Nanobody design review: 3-deoxy-manno-octulosonate cytidylyltransferase

The target was bacterial 3-deoxy-manno-octulosonate cytidylyltransferase: MKITGVIPARWGSSRFPGKPLVMIDSKTMIRRVYDQAKKSKLITNVIVATDDIRIANEIINSGGEAVMTSSEHNTGTDRISEAIKKIGNKAGEIIVNIQGDEPFINPKTIDIAIKELIKNKDAVVSTPVKKISNEKEILNENIVKVAKDEKGYALYFSRSVIPFNRSKKKINYYKHIGLYVYRKNFLSKFVKMKQSENEIAESLEQLRILDNGYKIKTVVIKEESISIDTPADLKKIKKK

The starting nanobody, numbered sequentially along the chain, was: EVQLVESGGGLVQAGGSLRLSCVASGISLRNNLLAWYRQPPGNERDWVATIYQDRTYYADSVKGRFTVSRDNAKNTLYLQMNSLEPEDTATYYCWDGNTLIWGQGTLVTVSS

Predicted complex (target, then binder):
């Protein structure tokens, strides 16, 4: 079974231009993400999908593979869809969207998410969630909360606190980890779907999936990696 | 269907020159991300040079000796190799970044 890891990376950002090429120790961020993705036991090939030759050449120089994509994409998912279309039959049946700003992503998390999609044929997407242990995160609108059913299917994603705890008992809250595993055929449908009202309201792309009656299977993981969104986030990094 | 075919390899004495060609069929090379790689005998494949539009990039080991270019009218990628050294002995491959297609390779042997 072919399984393609795709790392979207763009040059432009108002907060952090050239972010994929920022040095973390002795390697660029994008190179670190690429190297972590290559450690997956289930991914059969990894490509970087980018709009800028500087990013592409960084990957090519290290012996990796990159695909040039339009600078006009508004989302990483649209960029990935273009890359998959360009490579045609070299694309796997399963596509893994790996965020380009998680230089220490755990390859076991990637493999667990892939296995979960393969095992659950009625889902079109799988994605990790993590039990929230830091209670400050529950109220943080930049941390996406997930309500899931007893079989682990996503019921809703929100920047608000979900579920509402009326019982006054301790309950578990789960946060979404921004790694997505798609069936290739669904990904091509997904990018053609109109944005849904809930997607627009929450600014959460995955809600388009749920609002169109498709299933997302979650998988609980224990470890997460640090994302780099701004130059200030570089101070959070410890070498691992 | 889509193919990349390298040619121009052969035996050459150290200090000599060769020009490799990579002809594409079934796809246009215009404005594509294109690269040359080489695989020395018994070793892994190494990156040599990249061209994208009118920008070129080279591995340190070949910088100043090798030149990558593209002829859009002939749908052909070139690698001009000058001042060849025995360490340049390898099978040379062209690669298209749009399709991720590799050529079958052309052998270059540099004798001392």
């Amino acid at each position: 079974m072919k399984i393609t890891g795709v790392i979207p990376a763009r040059w432009g950002s108002s907060r952090f231009p050239g972010k994929p090429l920022v040095m973390i120790d002795s390697k660029t961020m994008i190179r670190r993400v690429y190297d972590q993705a290559k450690k997956s036991k289930l991914i059969t090939n990894v490509i970087v999908a980018t709009d800028d030759i500087r990013i592409a050449n960084e990957i090519i120089n290290s012996g990796g593979e990159a695909v040039m994509t339009s600078s006009e994409h508004n989302t990483g998912t649209d960029r990935i869809s273009e890359a998959i279309k360009k490579i045609g039959n070299k694309a796997g049946e399963i596509i893994v969207n790996i965020q380009g700003d998680e230089p220490f992503i755990n390859p076991k998390t990637i493999d667990i998410a892939i296995k979960e999609l393969i095992k659950n044929k009625d889902a079109v997407v799988s994605t990790p969630v993590k039990k929230i242990s830091n209670e400050k995160e529950i109220l943080n609108e930049n941390i996406v909360k997930v309500a899931k059913d007893e079989k682990g299917y996503a019921l809703y994603f929100s920047r608000s606190v979900i579920p509402f705890n009326r019982s006054k008992k301790k309950i578990n809250y789960y946060k979404h980890i921004g790694l997505y595993v798609y069936r290739k055929n669904f990904l091509s449908k997904f990018v053609k779907m109109k944005q849904s009202e809930n997607e627009i309201a929450e600014s959460l792309e995955q809600l388009r999936i749920l609002d169109n009656g498709y299933k997302i299977k979650t998988v609980v993981i224990k470890e997460e990696s640090i994302s780099i969104d701004t130059p200030a986030d570089l101070k959070k990094i410890k070498k691992k | 269907e889509v193919q990349l075919v390298e040619s121009g390899g052969g035996l050459v004495q150290a200090g000599g020159s060769l020009r490799l060609s990579c002809v594409a069929s079934g796809i246009s090379l215009r404005n594509n991300l294109l690269a040359w790689y080489r695989q020395p005998p018994g070793n892994e494949r190494d990156w040599v040079a990249t061209i994208y539009q009118d920008r070129t990039y080279y591995a340190d080991s070949v910088k100043g000796r090798f030149t990558v270019s593209r002829d859009n009218a002939k749908n052909t990628l070139y690698l001009q190799m000058n001042s060849l050294e025995p360490e340049d002995t390898a099978t040379y491959y062209c690669w298209d970044g749009n399709t991720l297609i590799w050529g079958q390779g052309t052998l270059v042997t540099v004798s001392s």

All structures and effects described here are a model's predictions, plausible but not verified by measurement.

Trial 1 tested N98S/T99S and gave a predicted loss in affinity. Both binder residues sat in CDR3, where they grazed target K86 and I87, with T99 also reaching target K90. With two smaller serines, the binder could not be placed reliably. The original pair may have helped shape the loop, but their effects were not separated. The starting sequence remained the working design.

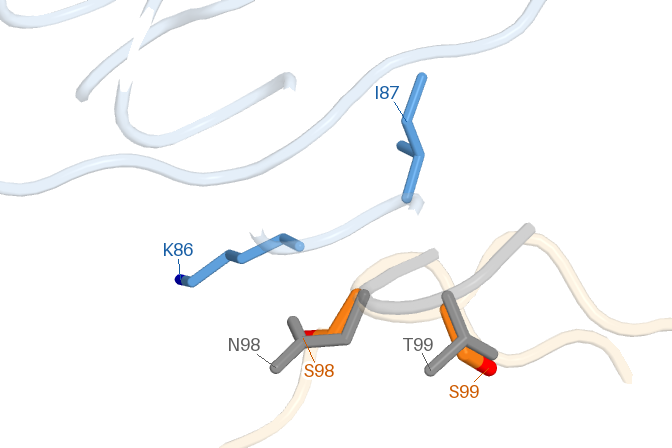
N98S/T99S beside target K86 and I87, with old side chains in gray, new ones in orange and target residues in blue. Dashes in these pictures mark polar contacts in a single prediction; the description keeps to bonds found in a majority of the models.

In trial 2, the binder with Y57G was predicted to underperform the working design. This CDR2 tyrosine had rested against target I53 and N57, one turn apart on a helix. Glycine removed the side chain altogether, and no convincing binding mode remained. Either the lost ring or the added backbone freedom could have been responsible.

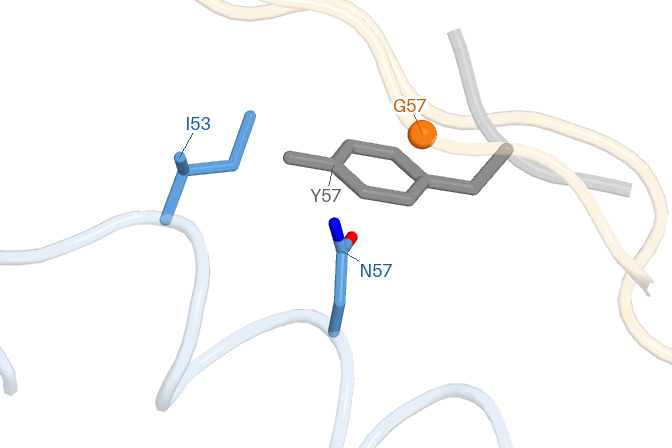
Y57G with target I53 and N57.

Once Y57S was in the sequence, in trial 3, predicted affinity was lower. Serine offered a hydroxyl and a less flexible backbone than glycine, yet the binder again lacked a well-defined position. This suggested that what mattered was the tyrosine's reach and broad surface across target I53 and N57.

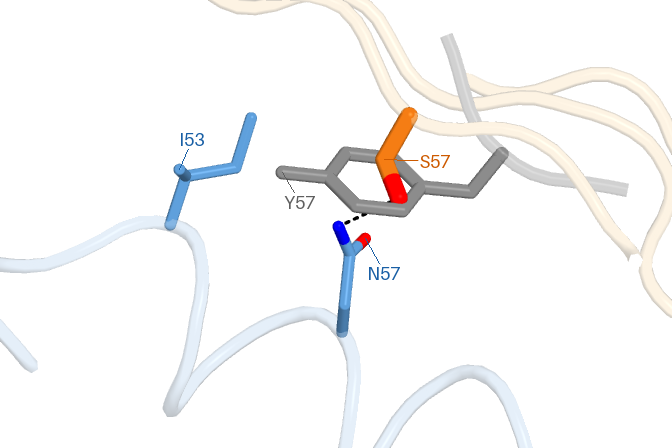
Y57S with target I53 and N57.

Trial 4 introduced T50N/I101L, and the modelled complex strengthened. In CDR2, T50 had only brushed target N57 and I60, whereas the longer asparagine formed a hydrogen bond to target N57. In CDR3, L101 made lighter contact with target K90 than isoleucine had, while binder N98 settled against target K86. Neither mutation could be credited alone, and both entered the working design.

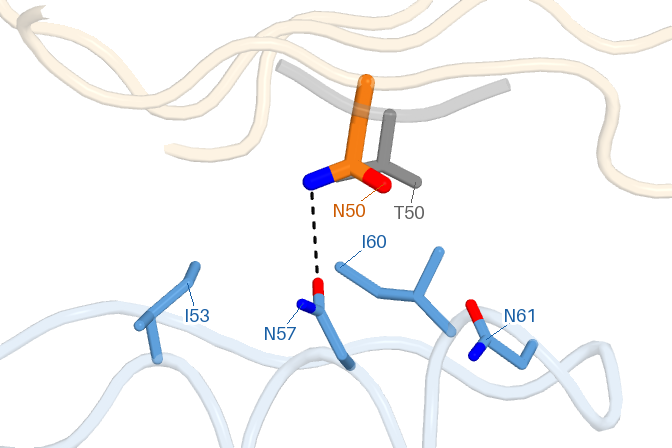
T50N among target I53, N57, I60 and N61.

With L33F made in trial 5, the binder was expected to bind worse. The CDR1 leucine had lain against target I60 and M68; phenylalanine met target I53 and M68 instead, and the binder shifted. Binder Y37 gained a hydrogen bond to target N57, W47 moved from target N61 to N57, and W95 reached target M68. However, binder N50 lost its hydrogen bond and Y52 left target I53. The larger ring apparently fitted only by displacing its neighbours.

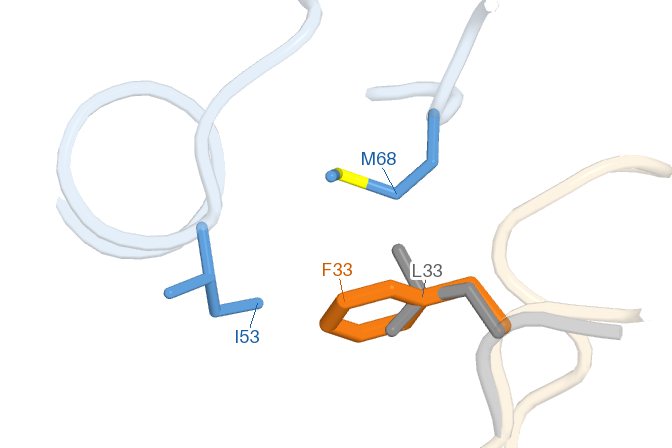
L33F with target I53 and M68, the old binder laid onto the new pose.

The N31D/R55T variant of trial 6 showed a computed gain in affinity. Position 31 in CDR1 had no lasting contact with the target before or after. In CDR2, R55 had skimmed target I53, and threonine made no consistent contact. The pair made the binder's net charge more negative, but the contacts did not explain the gain. Both mutations were carried forward.

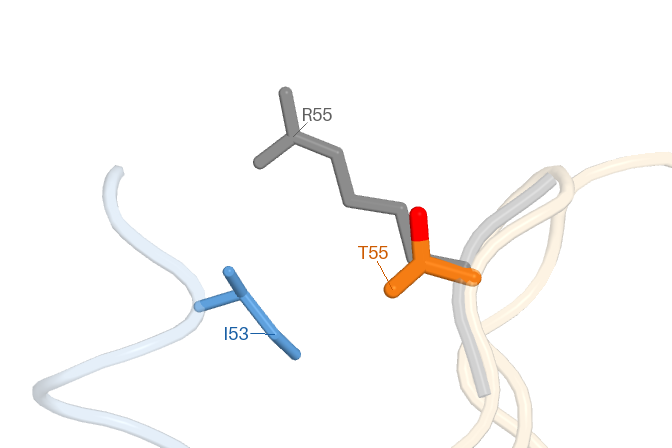
R55T with target I53.

In trial 7, the binder with N50T was predicted to outbind the working design by a wide margin. The restored threonine kept the hydrogen bond to target N57 and fitted against that residue, where asparagine had leaned on target I60. A short, branched hydroxyl side chain seemed to suit this spot on the helix. T50 had lacked that bond in the starting design, so its fit probably depended on the intervening mutations. The reversion was kept, alongside N31D, R55T and I101L.

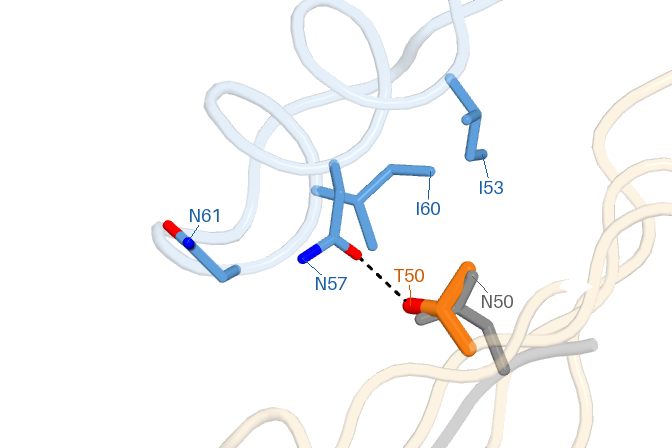
N50T among target I53, N57, I60 and N61.

Once trial 8 put L33P/L100M in the sequence, predicted affinity was far lower. Proline still touched target M68. In CDR3, methionine kept leucine's contact with target I87 but exchanged target E65 and K90 for I47, A66 and V67. The binder shifted: its Y37 hydrogen bond moved from the backbone of target I60 to target N57, T50 lost its bond, and W47 left target N61. The resemblance to L33F hinted at position 33, although methionine could also have driven the movement.

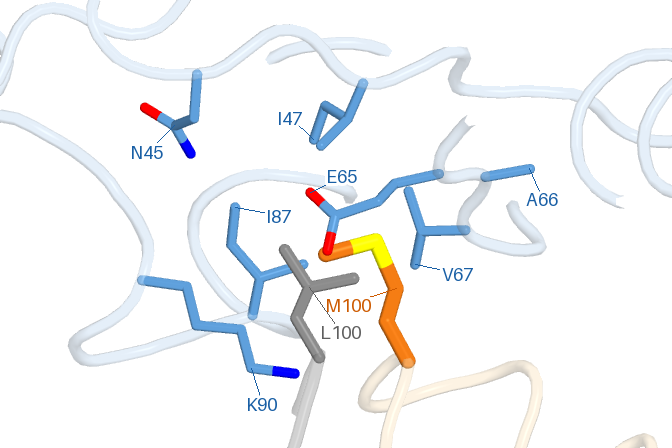
L100M with target I47, E65, A66, V67, I87 and K90.

Owing to Y52S/Y57F in trial 9, the modelled complex weakened greatly. The two CDR2 tyrosines had shared target I53, with Y52 also covering target M68 and Y57 target N57. The variant lost a ring at one position and a hydroxyl at the other, and it had no dependable placement. Losing the ring was the larger chemical change, but phenylalanine's effect was not isolated.

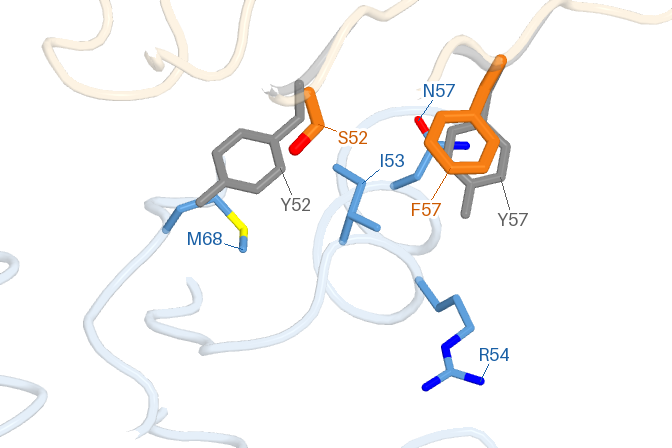
Y52S/Y57F with target I53, R54, N57 and M68, the variant laid onto the earlier design's pose.

When Y57E was made in trial 10, the binder was expected to bind far worse. A flexible, charged side chain replaced the ring lying on target I53 and N57, and no trustworthy complex emerged. Glutamate was probably a poor cover for the nonpolar isoleucine, since a carboxylate is costly to withdraw from water.

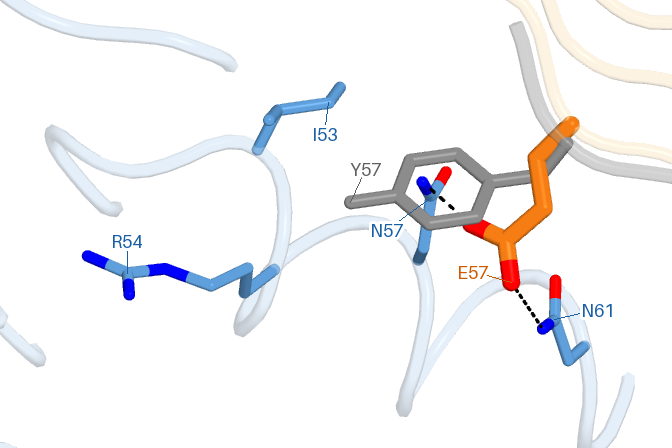
Y57E with target I53, R54, N57 and N61.

Trial 11 tested Y57N and gave a large predicted loss in affinity. Asparagine only grazed target N57 and N61 and no longer reached target I53. Binder Y37 also lost its hydrogen bond to the backbone of target I60. Together with the glycine, serine and glutamate results, this suggested that the tyrosine both covered the helix and steadied contacts further along it.

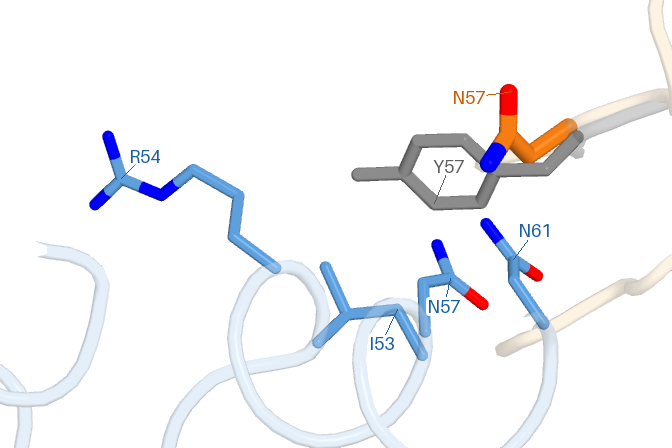
Y57N with target I53, R54, N57 and N61.

In trial 12, the binder with W95R/L100R was predicted to fall far short of the working design. In CDR3, W95 had pressed against target I60 and E65 and hydrogen-bonded to the latter. Arginine formed a salt bridge with that glutamate but gave up the isoleucine. Binder R100 made only glancing contact with target N45 and E65, where leucine had spanned target E65, I87 and K90. The new charge pair apparently could not repay the lost nonpolar contact.

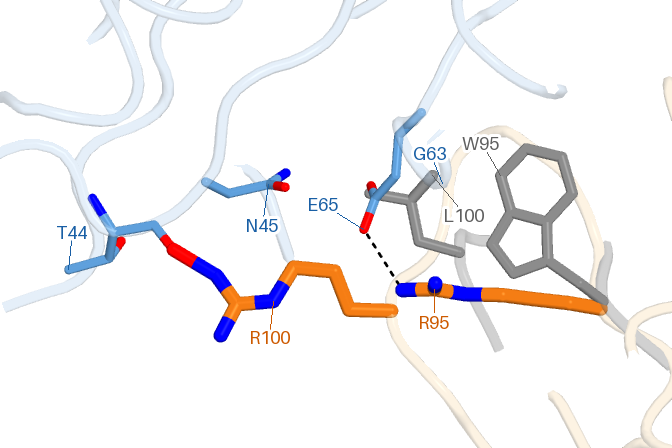
W95R/L100R with target T44, N45, G63 and E65, the old binder laid onto the new pose.

With G97L in the sequence, in trial 13, computed affinity was much lower. This CDR3 glycine had made light contact with A66 and V67 on a target strand, and the leucine variant found no reliable position. There may have been no room for a side chain, or the loop may have needed a backbone conformation that glycine adopts most easily.

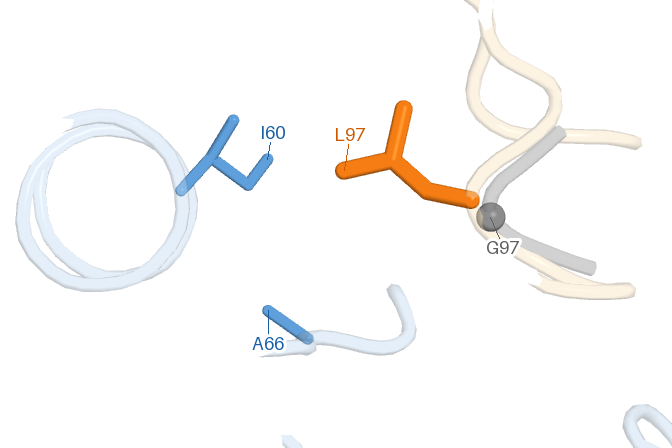
G97L with target I60 and A66.

Trial 14 introduced L33M/W95I, and the modelled complex weakened sharply. Binder L33 had contacted target M68, and W95 target I60 and E65; afterwards the binding mode was uncertain. Both replacements were hydrophobic, so that property alone seemed insufficient. Isoleucine lacks tryptophan's flat face and hydrogen-bond donor, while methionine is more flexible than leucine, and either change could have contributed.

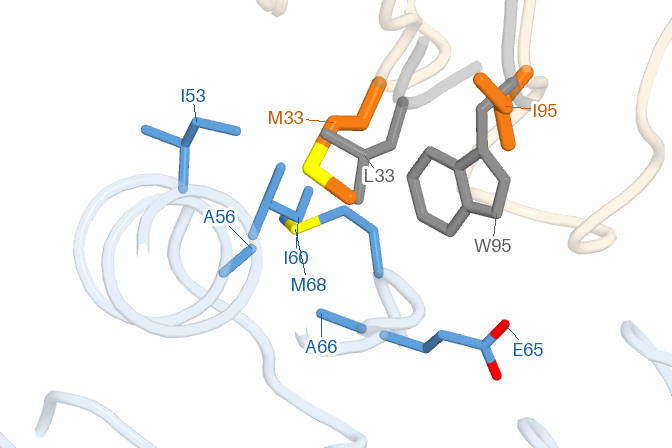
L33M/W95I with target I53, A56, I60, E65, A66 and M68.

With G97D/L100F made in trial 15, the binder was expected to bind much worse. Aspartate added bulk and charge where glycine had approached target A66 and V67, and phenylalanine put a rigid ring where leucine had met target E65, I87 and K90. No clear arrangement resulted. The outcome was consistent with a need for glycine, but left the effect of L100F alone unknown.

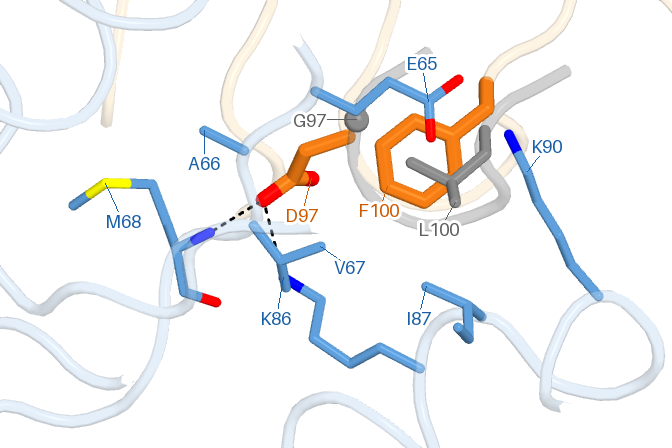
G97D/L100F with target E65, A66, V67, M68, K86, I87 and K90.

The Y52W/Y57I variant of trial 16 showed a large computed loss in affinity. Tryptophan kept the contacts with target I53 and M68, and binder W47 gained one with target N57. Isoleucine at binder position 57 still met target N57 but lost target I53. That echoed Y57N and offered a plausible explanation, although a cost from the bulkier tryptophan could not be excluded.

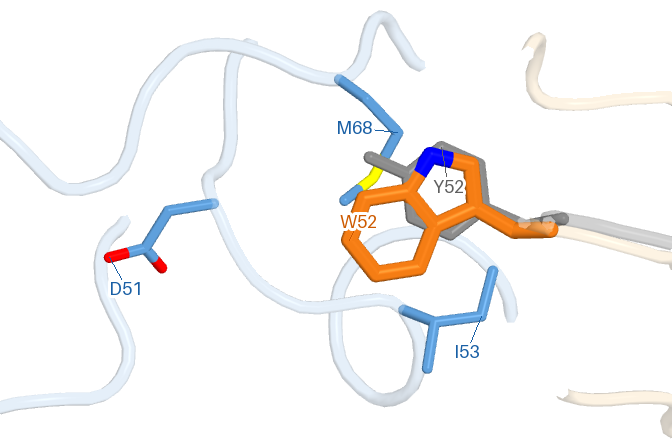
Y52W with target D51, I53 and M68.

In trial 17, the binder with Y52I/G97V was predicted to underperform the working design severely. Isoleucine replaced the ring over target I53 and M68, while valine added a branched side chain near target A66 and V67. The variant could not be positioned with any certainty. Given the G97L result, losing glycine might have been enough, so the part played by Y52I stayed unresolved.

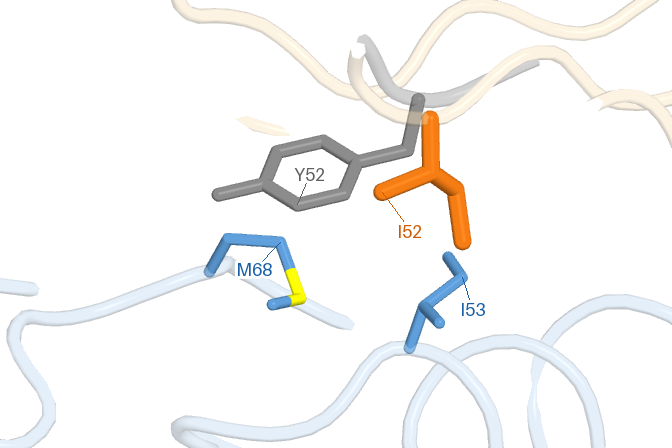
Y52I with target I53 and M68, the variant laid onto the earlier design's pose.

The best design overall was the working design from trial 7: EVQLVESGGGLVQAGGSLRLSCVASGISLRDNLLAWYRQPPGNERDWVATIYQDTTYYADSVKGRFTVSRDNAKNTLYLQMNSLEPEDTATYYCWDGNTLLWGQGTLVTVSS

It differed from the start by N31D/R55T/I101L, was predicted to bind far better, and had a confidently modelled interface. None of the three changed residues was a main contact, so their benefit was presumably indirect.

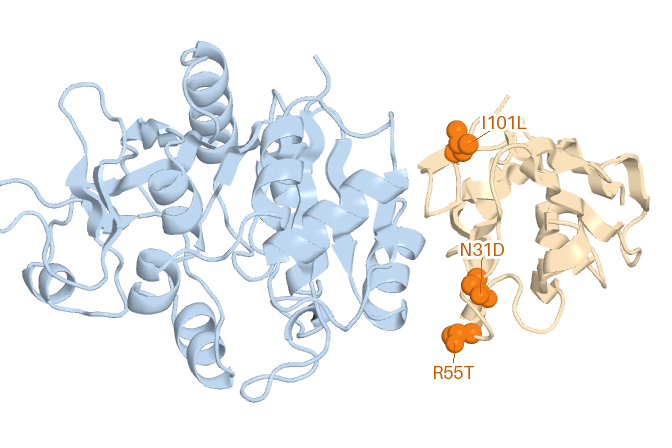
The whole final complex, with the target in pale blue, the binder in pale orange and the N31D/R55T/I101L side chains as orange spheres.

The predictions favored a binder that covered the target helix from I53 to N61 and the strand from E65 to M68. In CDR2, that meant tyrosine at 57 over target I53 and N57, and threonine at 50 hydrogen-bonded to target N57, both supported by single mutations. Binder Y52 bridged target I53 and M68, though it was only ever changed in pairs, and leucine at 33 suited target M68. In the framework, Y37 bonded to the backbone of target I60 and W47 lay over target I60 and N61; neither was varied.

In CDR3, the predictions favored tryptophan at 95 for both nonpolar contact and a hydrogen bond to target E65, glycine at 97, and leucine at 100 against target E65, I87 and K90, with the backbone of binder N98 bonded to that of target I87. The evidence for 95 and 100 came only from paired mutations. The predictions argued against small or non-aromatic polar residues at binder position 57, a side chain at 97, phenylalanine at 33, serines at both 98 and 99, and trading the hydrophobic CDR3 contacts for arginines. They favored keeping this largely aromatic and aliphatic core intact and making changes at its margins.